# Reshaping a minibinder against a DUF427 protein

The target is a DUF427 domain-containing protein, or possibly one domain of it, and the binder is a helical miniprotein of 84 residues.

Target sequence: MSRLIRVTLNDTLIAESNQTKSIEGNYYFPPDSIVKEHYVSSDTISHCSWKGKANYYTICGEKDVAWYYSDPLEKAKDIKGYVAFYKGKVDIEETAATS

Starting binder: LKELLEYLERLLEAAKNGDKEAFEELEYLMSIFFELAKDDKEFMKIYFELRKKFYEAAKKNNYKIPDGDYENFLYQFFRYYKNQ

In silico complex, binder last:
Amino acid sequence: MSRLIRVTLNDTLIAESNQTKSIEGNYYFPPDSIVKEHYVSSDTISHCSWKGKANYYTICGEKDVAWYYSDPLEKAKDIKGYVAFYKGKVDIEETAATS
Amino acid sequence: LKELLEYLERLLEAAKNGDKEAFEELEYLMSIFFELAKDDKEFMKIYFELRKKFYEAAKKNNYKIPDGDYENFLYQFFRYYKNQ
């Protein structure tokens, strides 16, 4: 059963999905579930040995609030383009899928 | 799961001594351990302690880690500790 998960930054909705994937407690949002108008590409990158190279987003003027893998390694291919957020920089709310 | 934990602890010791391949293998296998342990409070406590030691060893050995993964681990770890 998938739960609806909402992400807000300073009360602005920036992502919402019931189709997230979870890795080590981090929700990864499908690329079509983000509110793209608030997102600006950052030049920040990082590397994970099994997920690959991550790119970052600045959102609502806050630098490096989220990351994604545009061309992940094989073990992480199912999260290609999915977006994860810094839990300390955004508000993440889970709701029941049914009531 | 006990056998995986024993292997992870051996990898951690190798990583503490600068073994880059141990860091890489540990980084992946901790994600597997999480999936196997996520519904068990005792194993999740072990996971958080193991991940903390992984990041400490990574800093000491200049092993690069994704900043988002690290910061979210800290967020989760301190919330876990606060709720003890």

The site spans strands and loops of the target, including E24 to N26, S46 to K51, and F85 to G88. The binder approaches it with helices 2, 3 and 4 and the loop before helix 4. All structures and outcomes here are computed, and none has been checked by experiment.

Each candidate makes substitutions in the incumbent, the best design so far, and is compared with it. Both chains have an E24 and a K51, so watch which partner is named.

1. What happens with S31K in helix 2 and Y63Q in the loop? Predicted affinity falls sharply, and the candidate has no reliable docked position. Binder S31 fits against target E24 and W50, while Y63 only grazes target S49. Lysine may be too long for the serine's space, but either substitution could be responsible.

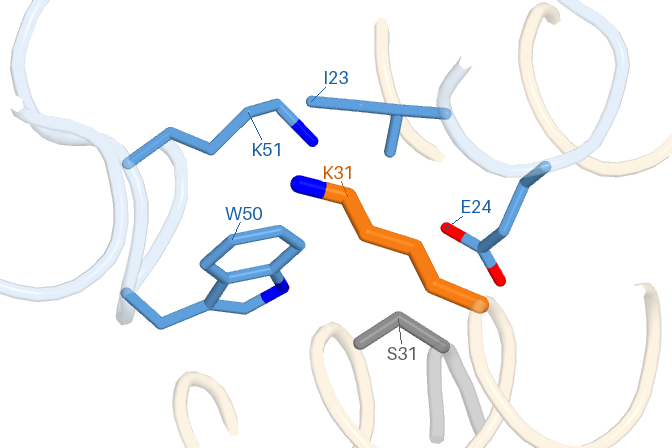
S31K overlaid on the earlier pose near target I23, E24, W50 and K51, with the old side chain gray, the new one orange and target residues blue. These views use one predicted model apiece and draw its polar contacts as dashes; the description keeps to bonds found in a majority of the models.

2. How does Y28L, in helix 2, fare? It underperforms badly in silico. Leucine still rests against target W50 and K75, as tyrosine does, but binder E27 and P66 lose their packing on target C48, and binder D67 loses its hydrogen bond to target Y86. The broad aromatic ring may seat the binder in a way that a smaller, branched side chain cannot.

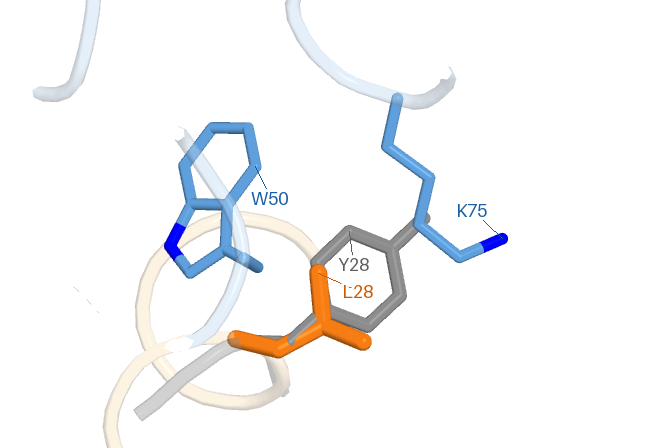
Y28L beside target W50 and K75.

3. What about M30F with F34I, both in helix 2? The result is a large predicted loss, with no dependable pose. In the incumbent, M30 hardly reaches target E24, and F34 lies against target E24 and G25. Adding a ring at one position and removing one at the other might spoil the fit, though their effects cannot be separated.

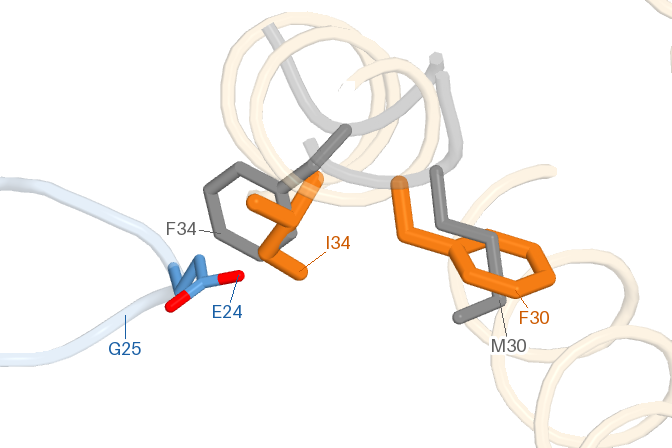
M30F and F34I near target E24 and G25.

4. Does R51K in helix 3 make a difference? Predicted affinity rises, and this candidate becomes the incumbent. Lysine keeps the salt bridge that arginine makes with target E24. Elsewhere, binder N72 gains packing on target N26, while binder D69 loses its hydrogen bond to that residue. The slimmer positive group may fit more easily, but the contacts offer no clear explanation.

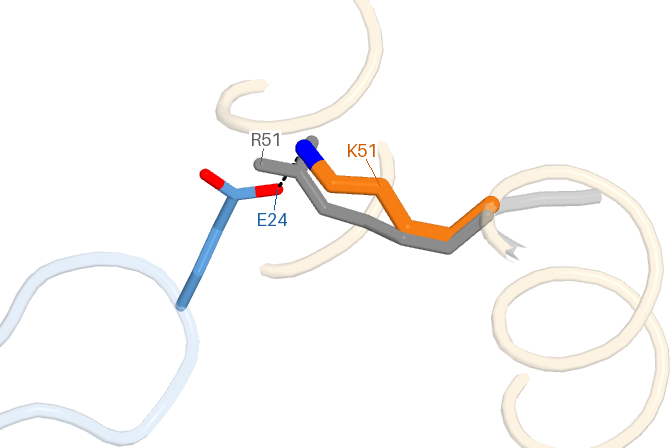
R51K next to target E24.

5. How do N72L and Q76E behave together in helix 4? The modelled interface deteriorates markedly. Binder N72 hydrogen-bonds to target N26 and the backbone of F85 and K87, whereas leucine only packs against Y86 and K87. At binder position 76, a salt bridge to target K87 replaces hydrogen bonds to K87 and the E24 backbone. The new charge pair probably cannot repay the lost polar network, although neither substitution is tested alone.

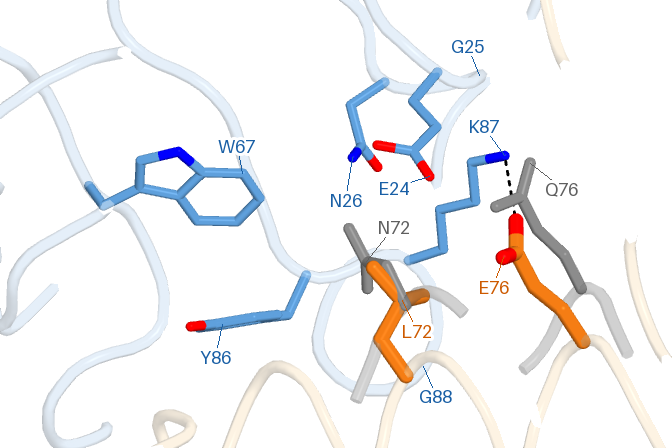
N72L and Q76E among target E24, G25, N26, W67, Y86, K87 and G88.

6. What comes of E27R in helix 2 plus Q76G in helix 4? The pair is predicted to weaken binding greatly. Binder E27 packs on target C48 and W50 and hydrogen-bonds to S49 and W50. Arginine instead pairs with target E24 and sits near the like charge of target K51, while glycine at 76 makes no lasting contact. Binder Y47 and K51 both lose their bonds to target E24, suggesting that the arginine competes for their partner.

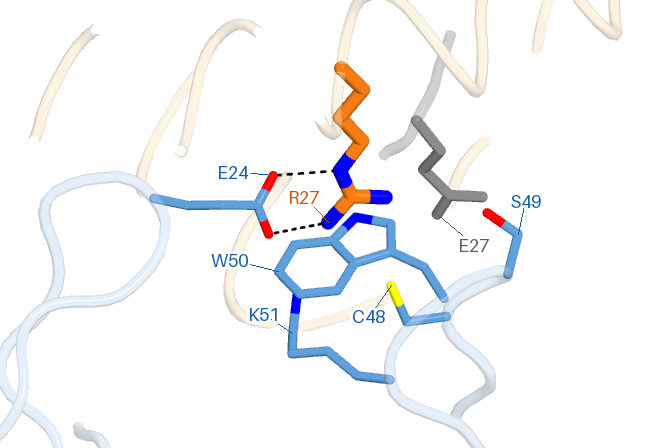
E27R with target E24, C48, S49, W50 and K51.

7. Where does D67A, at the start of helix 4, lead? It brings a predicted loss. Alanine trades the aspartate's hydrogen bond to target Y86 for packing on target Y56 and W67. Farther away, binder E27 and S31 lose their packing on target W50, and binder D69 comes close to the like charge of target E24. The new contacts seem to come at the expense of the helix 2 fit.

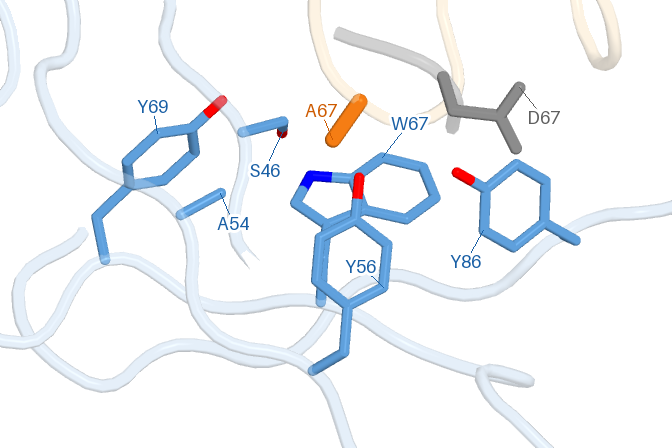
D67A amid target S46, A54, Y56, W67, Y69 and Y86.

8. And M30R by itself, in helix 2? Predicted affinity drops steeply, and no trustworthy pose emerges. Binder M30 only brushes target E24, so lost contacts explain little. A long, positive side chain may disturb the charge pairing around that glutamate, or the binder's own packing.

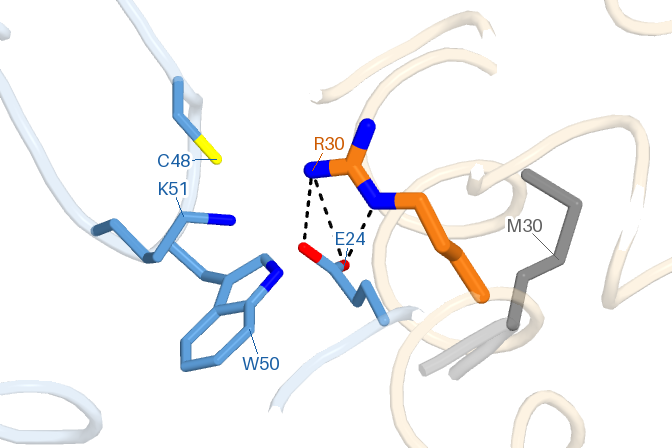
M30R near target E24, C48, W50 and K51.

9. What do E35M in helix 2 and E71D in helix 4 do? They underperform severely in silico, leaving the binder's placement uncertain. In the incumbent, E35 has only a glancing contact with target S22, and E71 lies against target Y86. Aspartate keeps the charge but offers less chain to lay against that ring, a possible cost that cannot be disentangled from the methionine's effect.

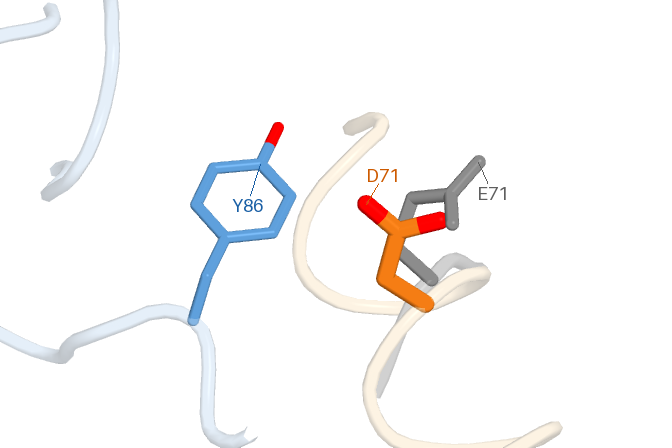
E71D beside target Y86.

10. How does helix 4 respond to G68I and Y75F? The modelled interface deteriorates substantially. Phenylalanine preserves the tyrosine's packing on target K87 and G88. Isoleucine touches target Y56, W67 and Y86, but the glycine's backbone hydrogen bond to Y86 disappears, as does the bond from binder D67. Bulk at position 68 plausibly holds the helix end away from the target, though Y75F may contribute.

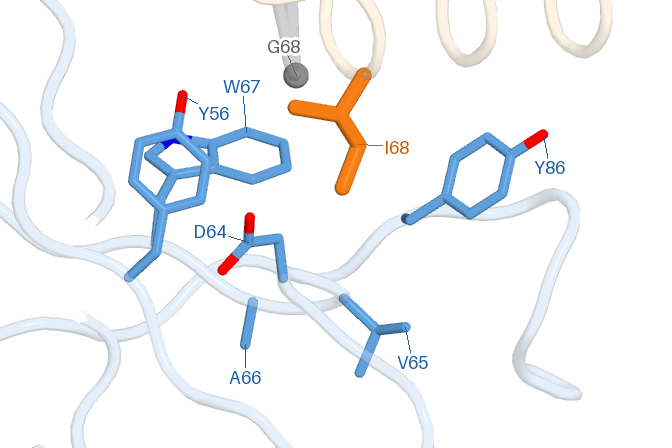
G68I with target Y56, D64, V65, A66, W67 and Y86.

11. What follows from D67P and D69G, also in helix 4? A large predicted loss follows. Proline gives up the hydrogen bond to target Y86 and nestles against target S46, A54, W67 and Y69. Glycine removes binder D69's salt bridge with target K51, and binder E27 slips off target C48 and W50. The missing charge pair is a plausible cause, but both substitutions also alter backbone flexibility.

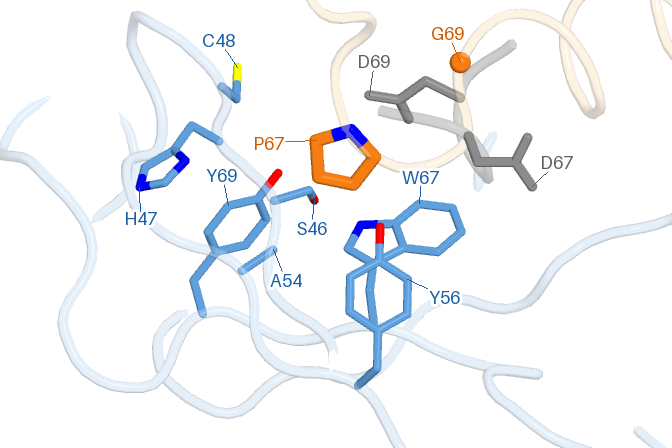
D67P and D69G, with the old binder overlaid on the new pose, near target S46, H47, C48, A54, Y56, W67 and Y69.

12. How much does Y47F in helix 3 matter? It is predicted to weaken binding considerably. Binder Y47 packs against target E24 and hydrogen-bonds to it, while phenylalanine, lacking only the hydroxyl, scarcely makes contact. Binder S31 gains a backbone hydrogen bond to the same glutamate, apparently too little to compensate. This single substitution points to the hydroxyl as an important anchor.

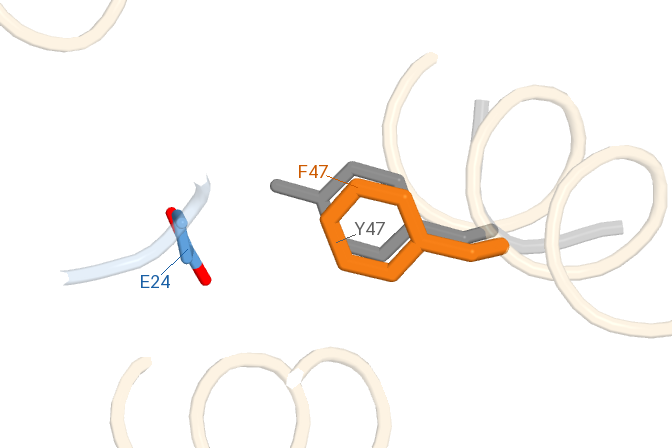
Y47F beside target E24.

13. What happens when F34Y in helix 2 accompanies D67L in helix 4? The candidate outperforms the incumbent in silico and takes its place. Tyrosine keeps the packing on target E24 and G25 and adds a hydrogen bond to the G25 backbone. Leucine gives up the bond to target Y86, packs on target S46, and makes backbone hydrogen bonds to S46 and Y56. Binder G68 switches its backbone bond from target Y86 to Y56, binder K64 meets target H47, and binder D69 regains its bond to target N26. The added hydroxyl and the reseated helix end may both help, but neither is isolated.

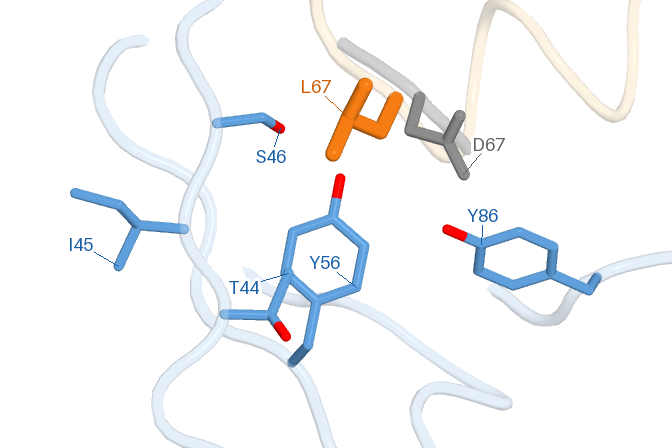
D67L with target T44, I45, S46, Y56 and Y86.

14. With R51K, F34Y and D67L in place, how does G68L fare? Predicted affinity falls a long way. Leucine packs on target Y86 but forfeits the glycine's backbone hydrogen bond to target Y56, and binder E27 loses its packing on target C48 and W50. As with isoleucine earlier, a large side chain appears to block the backbone's close approach.

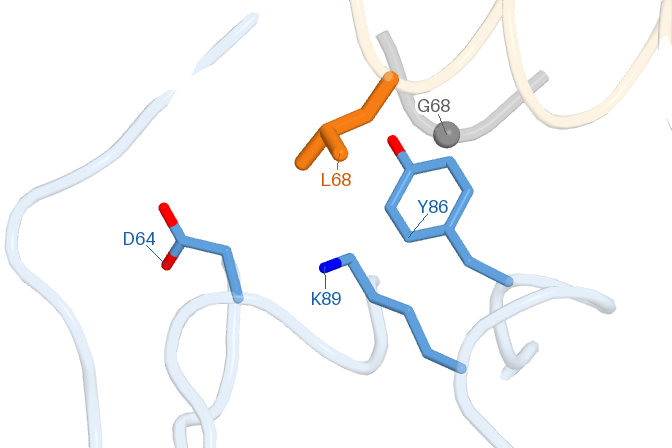
G68L, with the old binder overlaid on the new pose, near target D64, Y86 and K89.

15. What is the effect of I46G in helix 3? The modelled interface deteriorates. Neither residue makes a persistent target contact, yet binder E24 loses its backbone bond to target S49 and binder E27 its packing on target W50, while binder Y63 gains a bond to S49. The effect is presumably indirect, since glycine removes side-chain packing and tends to loosen helices.

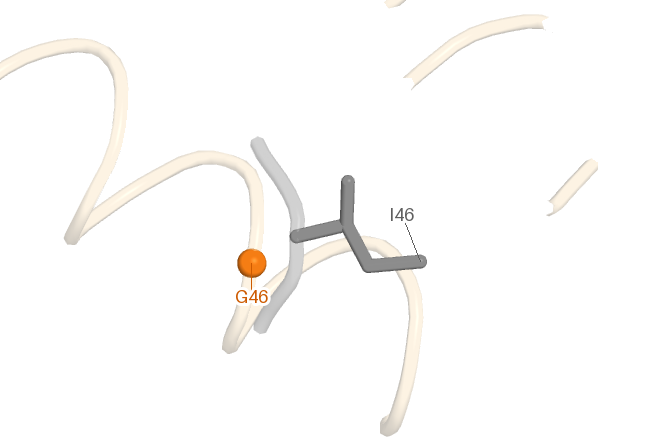
I46G, with no target residue close enough to be drawn.

16. What does Q76M do in helix 4? Predicted affinity is essentially unchanged, so the incumbent stays. Methionine retains the glutamine's packing on target K87 and also reaches target G25. Binder E27 gains a backbone hydrogen bond to target W50, and binder Y63 a bond to target S49, without a net benefit. A flexible, uncharged side chain of similar size seems to serve equally well.

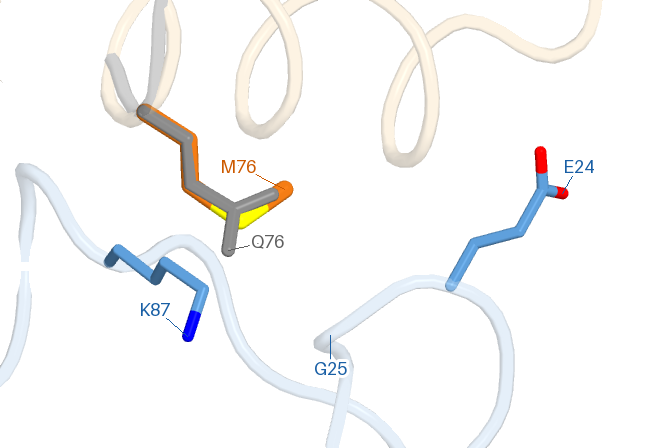
Q76M near target E24, G25 and K87.

The best design is candidate 13, which carries R51K, F34Y and D67L. It far outperforms the starting binder in silico, and its interface is modelled with confidence.

Final binder: LKELLEYLERLLEAAKNGDKEAFEELEYLMSIFYELAKDDKEFMKIYFELKKKFYEAAKKNNYKIPLGDYENFLYQFFRYYKNQ

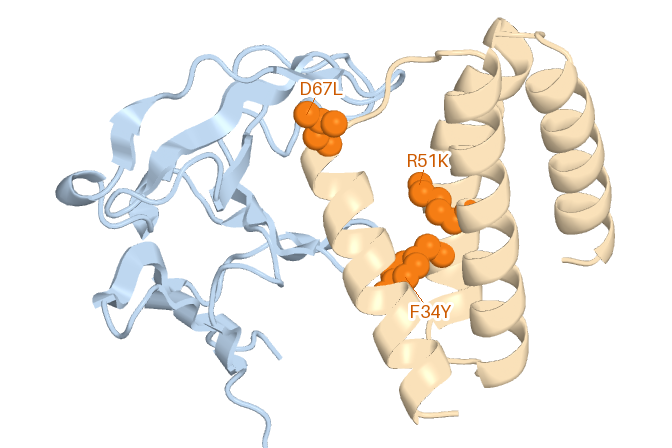
The final complex, with the target pale blue, the binder pale orange and side chains that differ from the start shown as orange spheres.

So what does this target want? Around target E24, the predictions favor a hydrogen-bonding tyrosine at binder position 47 and lysine over arginine at 51. Against target C48 to W50, they favor an aromatic binder Y28, with E27 and the small S31 retained, although the evidence for those two comes from paired substitutions. Tyrosine at binder position 34, reaching the target G25 backbone, is favored in combination with leucine at 67.

On helix 4, the preferred arrangement has binder L67 and G68 bringing their backbone close to target S46 and Y56. Binder D69 supplies a negative charge for target K51, N72 supplies an amide for target N26 and the F85 and K87 backbone, and E71 and Y75 cover target Y86 to G88. Binder position 76 accepts glutamine or methionine.

The predictions argue against bulk at binder position 68, arginine at 30, glycine at 46, and losing the ring at 28 or the hydroxyl at 47. They also favor preserving the existing polar network, since a new salt bridge or extra packing often accompanies a poorer modelled interface when established hydrogen bonds are lost.